The target is a thioredoxin domain-containing protein.

Target sequence: MIELLFFTGKTCGVCKALKPKLLEAVQGNFPKVNIRVVDVEEEVEFTGQSMVFTLPVVIIKVDGREMARFARSFAVYEVLDKLKRLGGK

Starting minibinder: MRNLVKKLAKKAGIKKISPGDIVRIFDYMEEVAAKAAAGEPEIDEEDAKEVEAILNDPEKMLAMFNLAIKIQKEQ

This is the structural model for those sequences.
Amino acid sequence: MIELLFFTGKTCGVCKALKPKLLEAVQGNFPKVNIRVVDVEEEVEFTGQSMVFTLPVVIIKVDGREMARFARSFAVYEVLDKLKRLGGK
Amino acid sequence: MRNLVKKLAKKAGIKKISPGDIVRIFDYMEEVAAKAAAGEPEIDEEDAKEVEAILNDPEKMLAMFNLAIKIQKEQ
Repeated sequence: MIELLFFTGKTCGVCKALKPKLLEAVQGNFPKVNIRVVDVEEEVEFTGQSMVFTLPVVIIKVDGREMARFARSFAVYEVLDKLKRLGGK
Repeated sequence: MRNLVKKLAKKAGIKKISPGDIVRIFDYMEEVAAKAAAGEPEIDEEDAKEVEAILNDPEKMLAMFNLAIKIQKEQ
């Protein structure tokens, strides 16, 4: 099972711009990938435990194991390409 | 490390640290480190050395994050 974690926050303008593009692209290309949006203000301890110290961050987990991490400056196509390589459906 | 967290928060314009501010403090710390590396330091040399040490050590990064949570809860 592939899970995509998207770390975001209320004061992150880049996150607000990225979120709709990322979610639409991932859901449209990989409908079986489970997407979890993590609000760092609501889940601050989980954010630290995930080693997420800046925003935005995307983490891809396969069967609970972290397989990829994208931080700060990345494009949606990089995330889609990685999901394809990991066998996302 | 506690004094550095408070100094960085103050310099970033944060009077009372909220959970969302913790990530902002780290974002500012990276900016300050980048400016120091470019020859435009905004903090003194001793603080810059501590910032560099933290940014190069994932366990120190986590320790600072947890300390910031503790400070936020103490307010």

All structures and binding outcomes here are computed predictions, not laboratory measurements.

## Variant 1

Problem. Binder I22 grazes target V44, while binder I69 packs against target V44 and E45. Is the I22Y/I69Q variant predicted to bind more tightly or more loosely than the start?

Solution. More loosely, and the model cannot place it confidently, so the starting design stays. Tyrosine may crowd V44, or polar glutamine may cover it poorly.

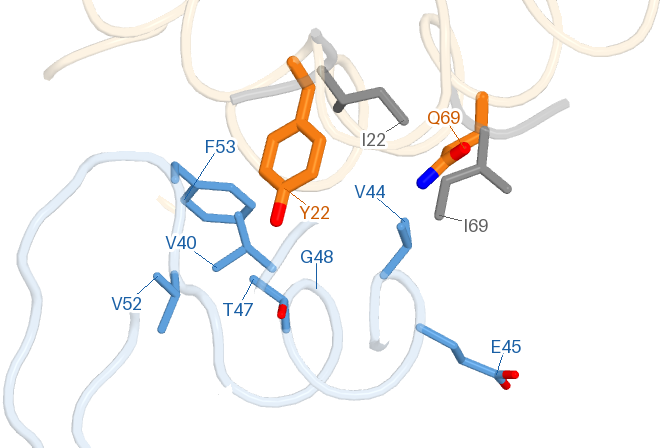
I22Y and I69Q near target V44 and E45, with old side chains gray, new ones orange and target residues blue. Each close-up shows one of several predicted models, with close polar atoms joined by dashes; only those that persist from model to model count as bonds in the text.

## Variant 2

Problem. Binder E30 forms a salt bridge with target R72, and binder F65 covers target V44, T47, G48 and F53. What does E30Y/F65D do to the complex's predicted strength?

Solution. It weakens the modelled complex, leaving no reliable pose. Aspartate probably suits this largely nonpolar patch badly, though removing the salt bridge could also contribute.

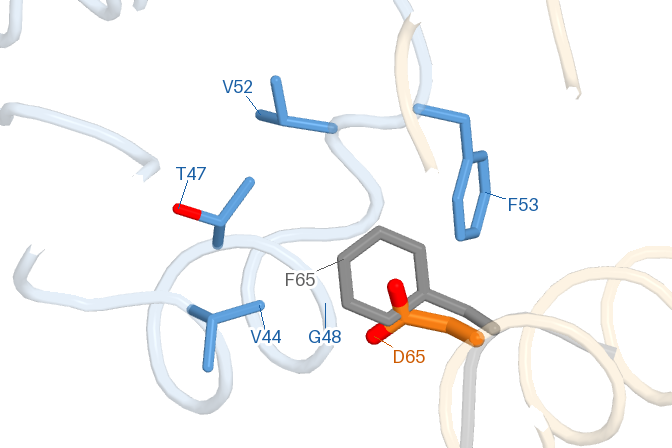
F65D, overlaid on the earlier pose, near target V44 and F53.

## Variant 3

Problem. Binder V23 touches target F53, T54 and L55. Binder M61 and F65 also meet F53, with F65 extending over target V44, T47 and G48. Can V23I/M61K/F65Y out-bind the start in the model?

Solution. Yes, by a large predicted margin, and all three mutations carry forward. Each position keeps its partners, and Y65 adds a hydrogen bond to the target's V44 backbone, although binder I69 loses target E45. That bond and the larger isoleucine plausibly help, but their shares cannot be separated.

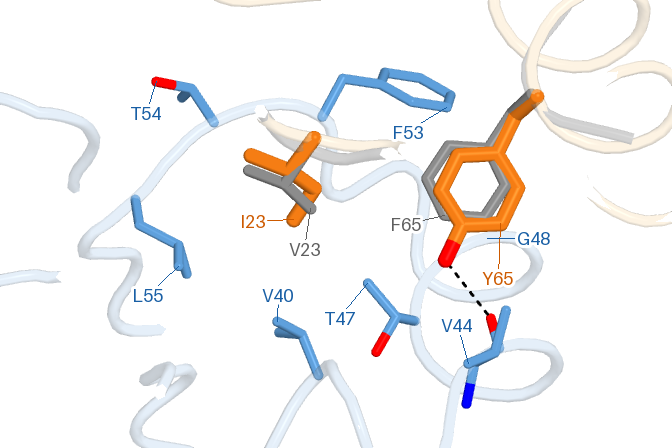
F65Y and V23I beside target V44, F53 and L55.

## Variant 4

Problem. Binder P19 rests on target E41 and V44, and binder L62 on target G48, M51 and F53. Does P19T/L62Y hurt predicted binding?

Solution. No, it is predicted to help, and both mutations are kept. Their old contacts persist, T19 hydrogen-bonds to the target's E41 backbone, and Y62 reaches target Q49. Binder D27 also gains a salt bridge with target R72. Threonine can donate hydrogen bonds where proline cannot, and tyrosine covers more surface than leucine; either may explain the gain.

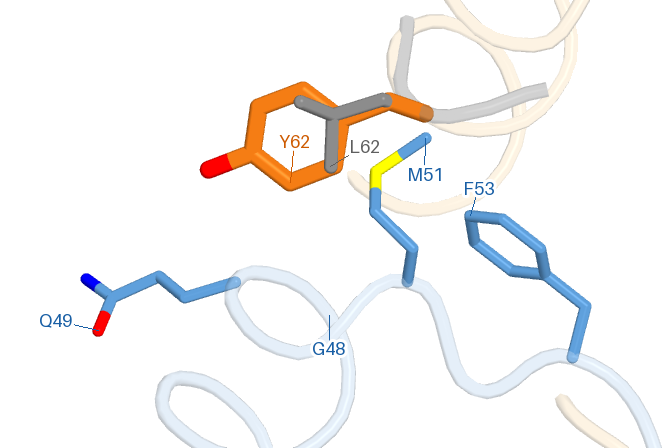
L62Y beside target G48, Q49, M51 and F53.

## Variant 5

Problem. Binder I22 only brushes target V44, whereas binder Y62 lies across target G48, Q49, M51 and F53. Does I22K/Y62Q enhance modelled binding?

Solution. No, predicted binding drops sharply, with no dependable pose. Glutamine may be a poor substitute for the broad ring, and lysine may put charge into nonpolar surroundings.

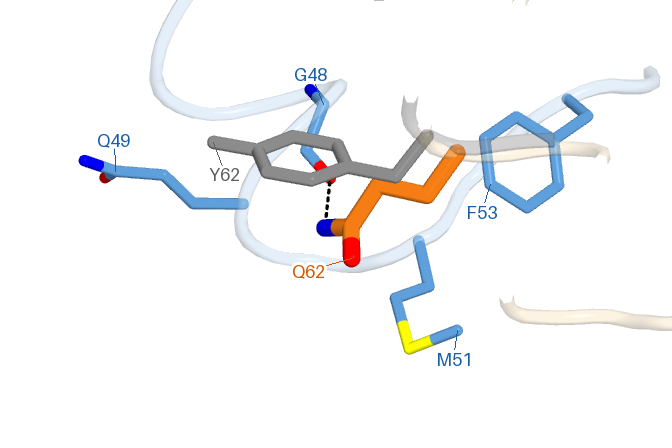
Y62Q near target G48, Q49 and M51.

## Variant 6

Problem. Binder F26 leans on target F53, and binder P58 skims target M51. Is F26M/P58I expected to bind more tightly or more loosely than the best design so far?

Solution. Far more loosely in the model, and its placement is uncertain. Possible causes are lost ring-to-ring packing and a change in local backbone shape without proline.

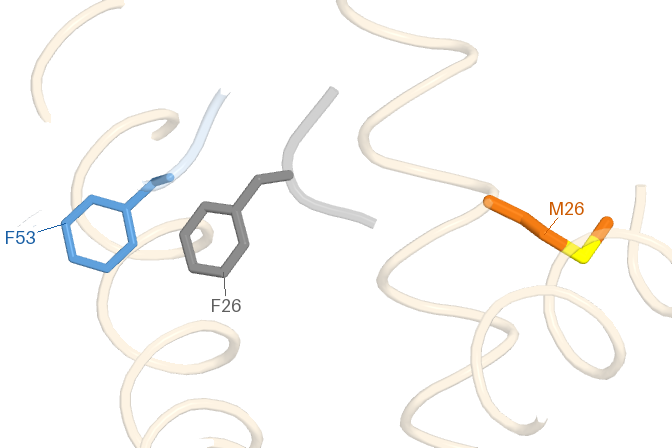
F26M, overlaid on the earlier pose, beside target F53.

## Variant 7

Problem. Binder A63 and A68 make no lasting contact with the target. What does A63E/A68I do to the complex's computed strength?

Solution. It strengthens the predicted complex, and both mutations carry forward. Neither new residue steadily touches the target, and binder D27 loses its salt bridge to target R72, so the contacts do not explain the gain.

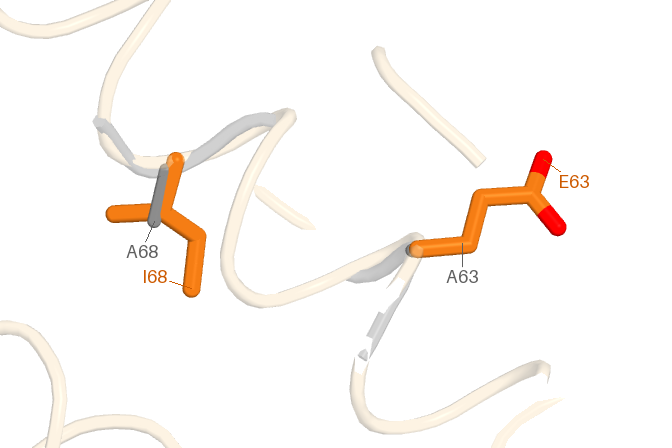
A63E and A68I, with no target residue close enough to draw.

## Variant 8

Problem. Binder K61 touches target F53, and binder I69 touches target V44. Can K61M/I69V out-bind the best design so far in the model?

Solution. No, predicted binding is about level, so K61 and I69 stay. M61 and V69 keep the same partners, suggesting some latitude at these positions. Lysine's hydrocarbon stem may serve much as methionine does.

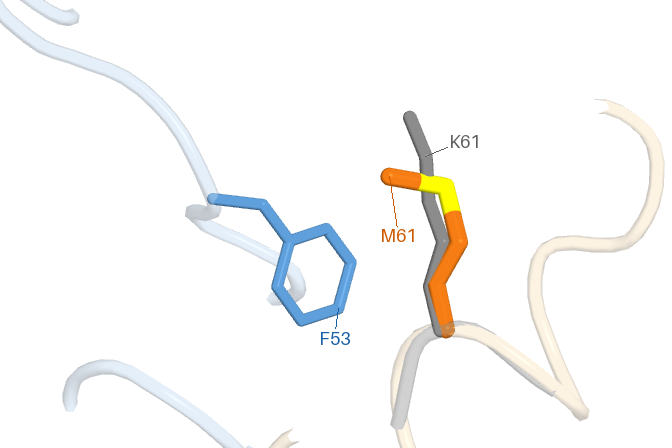
K61M beside target F53.

## Variant 9

Problem. Binder A38 has no steady target partner, and binder Y62 now covers target G48 and M51. Binder Y65 hydrogen-bonds to the target's V44 backbone and packs against V44, T47, G48 and F53. Does A38K/Y62V/Y65F hurt predicted binding?

Solution. Yes, computed binding suffers badly. K38 stays off the interface, V62 retains only M51, and F65 packs without the hydrogen bond. Binder T19 stops packing against target E41, though binder D27 regains target R72. The missing hydroxyl and the smaller residue at 62 are likely causes.

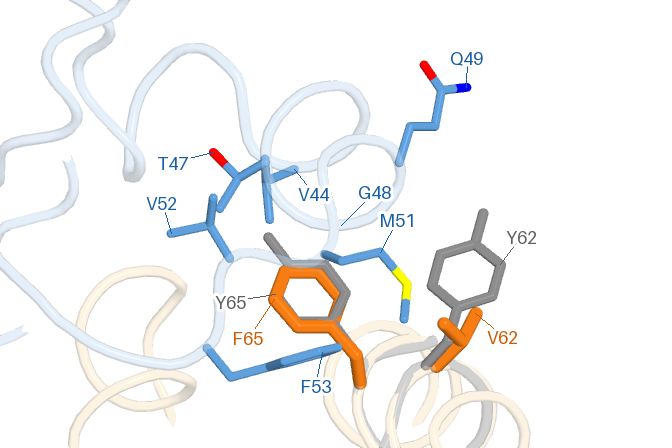
Y65F and Y62V near target V44, G48 and M51.

## Variant 10

Problem. Binder E30 now scarcely reaches target R72, while binder K61 rests on target F53. Does E30H/K61Q enhance modelled binding?

Solution. No, it reduces predicted binding. H30 packs against and hydrogen-bonds to R72, Q61 keeps F53, and binder Y62 gains F53 too. Binder T19, however, loses its packing with target E41. These mixed changes offer no clear explanation.

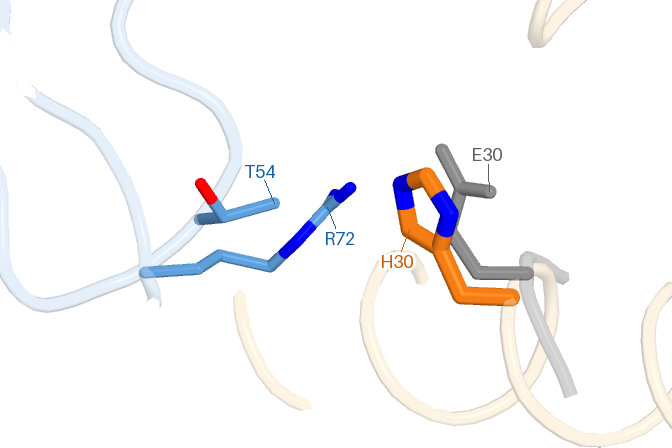
E30H beside target T54 and R72.

## Variant 11

Problem. Binder D27 grazes target T54, and binder Y62 covers target G48 and M51. Binder Y65 holds the target's V44 backbone and adjoining patch. Is D27A/Y62F/Y65Q predicted to be tighter or looser than the best design so far?

Solution. Much looser, with no trustworthy modelled pose. Glutamine can form hydrogen bonds but probably cannot replace the ring at 65; the other mutations may add to the loss.

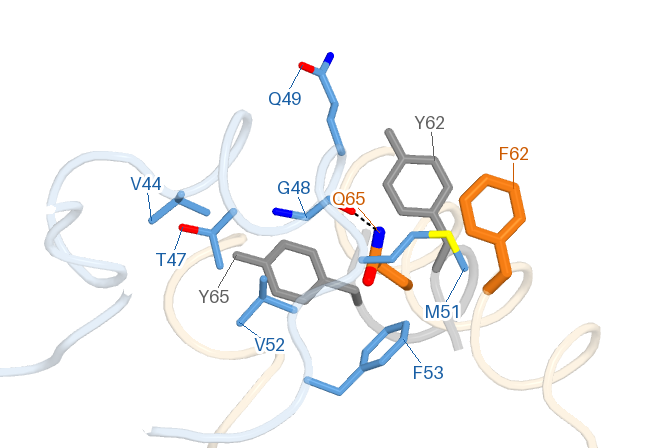
Y65Q and Y62F near target V44, M51 and F53.

## Variant 12

Problem. Binder G20 lightly touches target E41, and binder F26 packs against target F53. What does G20L/F26I do to the complex's predicted strength?

Solution. It greatly weakens the modelled complex. L20 meets target T11 and E41, I26 keeps F53, and binder D27 engages target T54 and R72. Yet binder T19 loses its backbone bond and its packing with target V44, and binder I23 loses target L55. Bulk at 20 may displace the helix, and isoleucine may fit F53 less well.

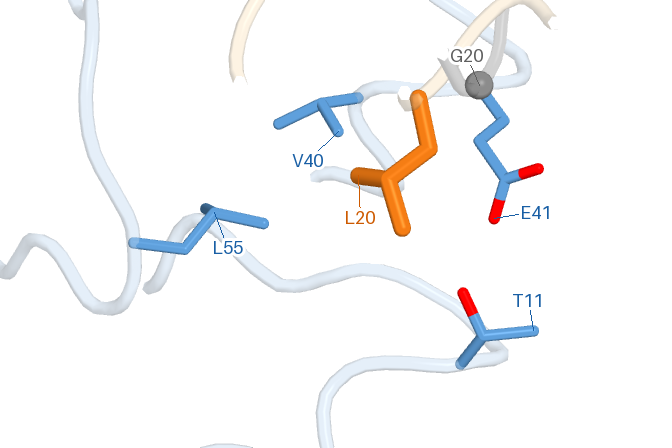
G20L beside target T11 and E41.

## Variant 13

Problem. Binder D27 brushes target T54, while binder Y65 bonds to the target's V44 backbone and covers V44, T47, G48 and F53. Can D27S/Y65R out-bind the best design so far in the model?

Solution. No, its predicted binding falls far short. S27 still brushes T54, and R65 keeps the backbone bond but packs only against G48 and F53. Binder T19 lets go of target E41, and binder I69 of target V44. The hydrogen bond at 65 seems insufficient without the ring.

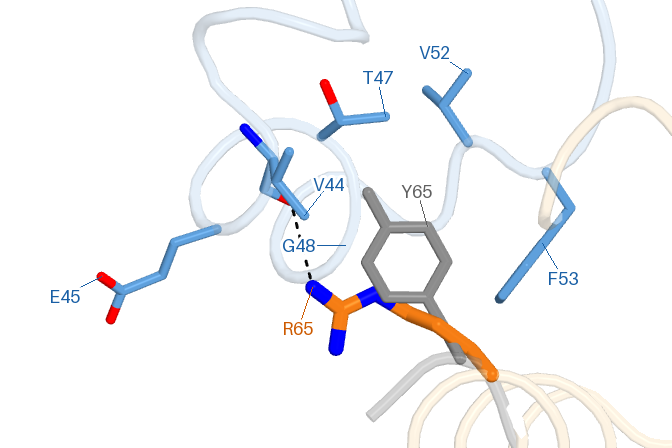
Y65R near target V44, G48 and F53.

## Variant 14

Problem. Binder P58 skims target M51, binder Y62 covers target G48 and M51, and binder Y65 spans target V44 to F53, bonding to the V44 backbone. Does P58L/Y62L/Y65S hurt computed binding?

Solution. Yes, the predicted loss is severe, and no pose is convincing. Serine is probably too short to stand in for tyrosine, though two other mutations accompany it.

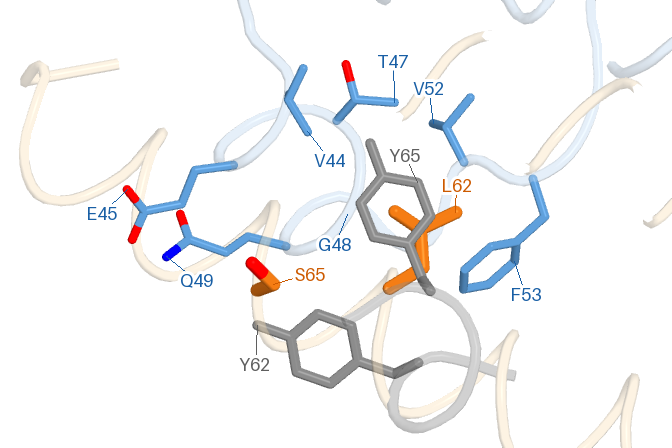
Y65S and Y62L, overlaid on the earlier pose, near target V44, G48 and F53.

## Variant 15

Problem. Binder T19 and Y65 hydrogen-bond to the target backbone at E41 and V44, respectively, and both pack against V44. Does T19K/Y65F enhance predicted binding?

Solution. No, modelled binding declines. K19 touches only V44, while F65 preserves the ring's packing. Both backbone bonds disappear, which likely accounts for the decline, and lysine forms no compensating salt bridge with E41.

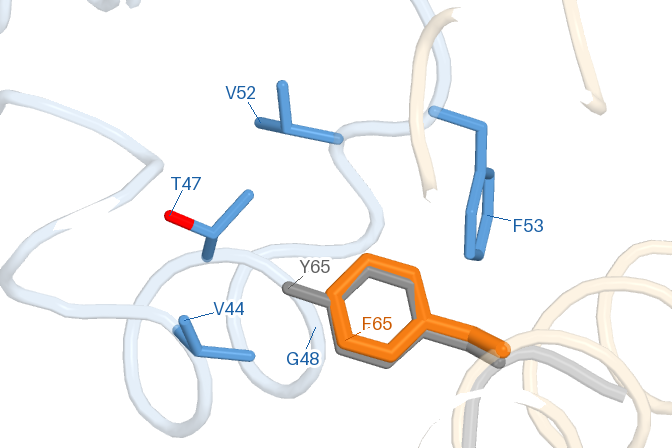
Y65F beside target V44, T47, G48 and F53.

## Variant 16

Problem. Binder F26 meets target F53, and binder Y62 meets target G48 and M51. Is F26I/Y62E computed to be tighter or looser than the best design so far?

Solution. Far looser, and the model gives no confident placement. Two aromatic rings are gone, and glutamate's charge probably sits poorly against glycine and methionine.

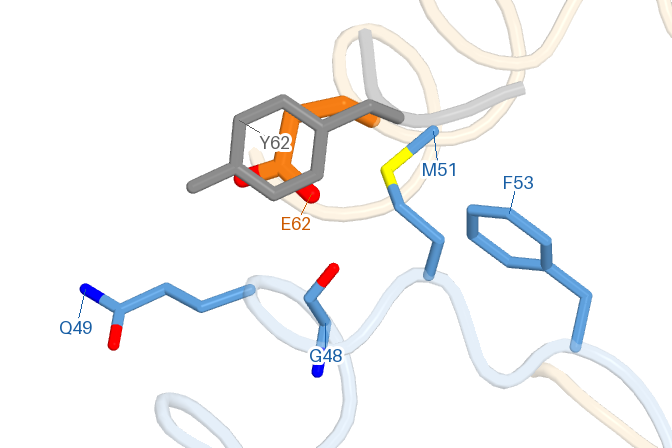
Y62E, overlaid on the earlier pose, near target G48 and M51.

## Variant 17

Problem. Binder G20 grazes target E41, binder I23 contacts target F53, T54 and L55, and binder Y62 covers target G48 and M51. What does G20D/I23F/Y62R do to the complex's modelled strength?

Solution. It is predicted to weaken it greatly. D20 hydrogen-bonds to target T11 but lies near the like-charged E41. F23 adds target V40 and T47, while R62 keeps only M51. Binder D27 pairs with target R72, but binder T19 loses its backbone bond and target V44, and binder Y65 loses T47. Repulsion and crowding may outweigh the new contacts.

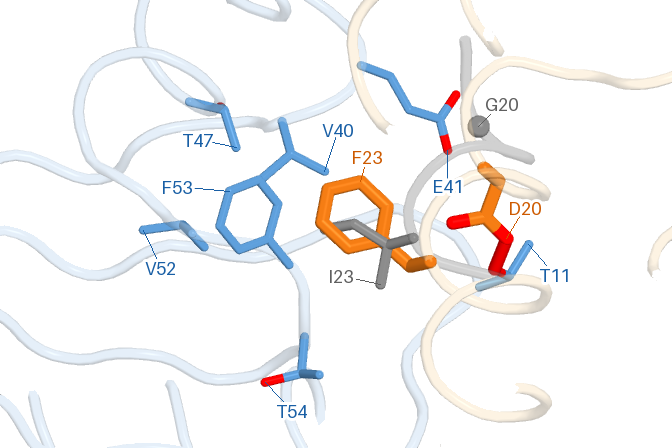
I23F and G20D near target T11, E41 and F53.

## Variant 18

Problem. Binder T19 bonds to the target's E41 backbone and packs against E41 and V44. Binder K61 touches target F53, and binder loop residue I43 has no steady target contact. Does T19P/I43D/K61M hurt predicted binding?

Solution. Yes, computed binding falls. P19 keeps only its packing against E41, D43 stays off the interface, M61 retains F53, and binder Y62 gains target Q49. Since K61M is tolerated alongside I69V, losing threonine is a likelier cause, although I43D could matter.

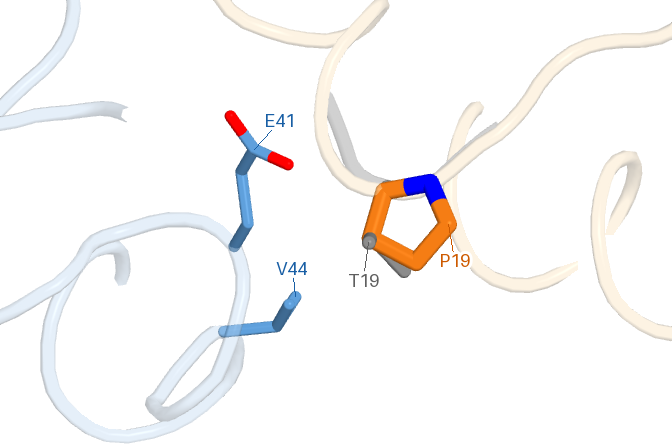
T19P beside target E41 and V44.

## Variant 19

Problem. Binder I25 lacks a steady target contact, whereas binder Y65 bonds to the target's V44 backbone and covers the neighbouring patch. Does I25F/Y65F enhance modelled binding?

Solution. No, it sharply reduces predicted binding. F25 gains no target partner, and F65 packs without the hydrogen bond. Binder T19 also loses its bond and packing with target E41. Losing both backbone bonds probably matters, and F25 may disturb the binder's own packing.

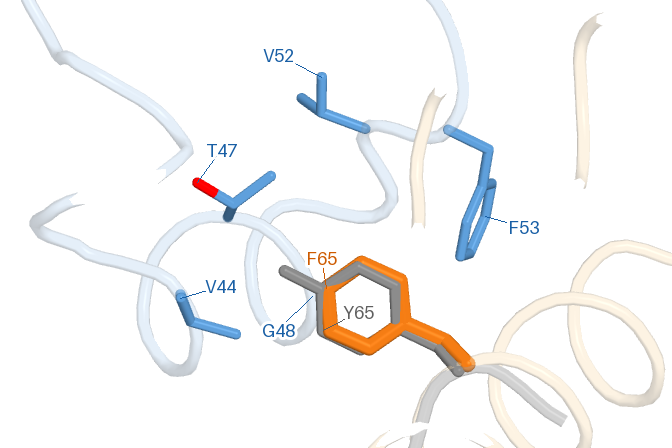
Y65F near target V44, G48 and F53.

## What the target favors

The best design overall carries P19T, V23I, M61K, L62Y, A63E, F65Y and A68I. It has a confidently modelled interface and is predicted to bind far better than the start.

Final sequence: MRNLVKKLAKKAGIKKISTGDIIRIFDYMEEVAAKAAAGEPEIDEEDAKEVEAILNDPEKKYEMYNLIIKIQKEQ

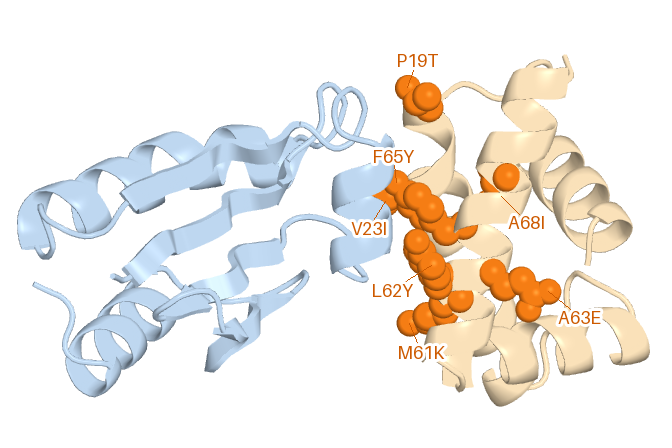
The whole final complex, with the target pale blue, the binder pale orange and side chains changed from the start as orange spheres.

The predictions favor two binder helices covering target V44, G48, M51 and F53, with hydroxyl groups reaching the target backbone. On one helix, they favor threonine at 19 for the target's E41 backbone, isoleucine at 23 against target F53, T54 and L55, and phenylalanine at 26 against F53. On the other, they favor tyrosine at 62 over G48 and M51, and tyrosine at 65, which supplies both ring packing and a bond to the V44 backbone. Binder positions 61 and 69 appear more forgiving, accepting lysine with isoleucine or methionine with valine.

The predictions argue against bulk or negative charge at binder position 20, removing the rings at 26, 62 or 65, and giving up either backbone bond. New contacts with target R72 do not rescue any variant that loses those features. Because every variant combines mutations, these preferences for individual positions remain inferences.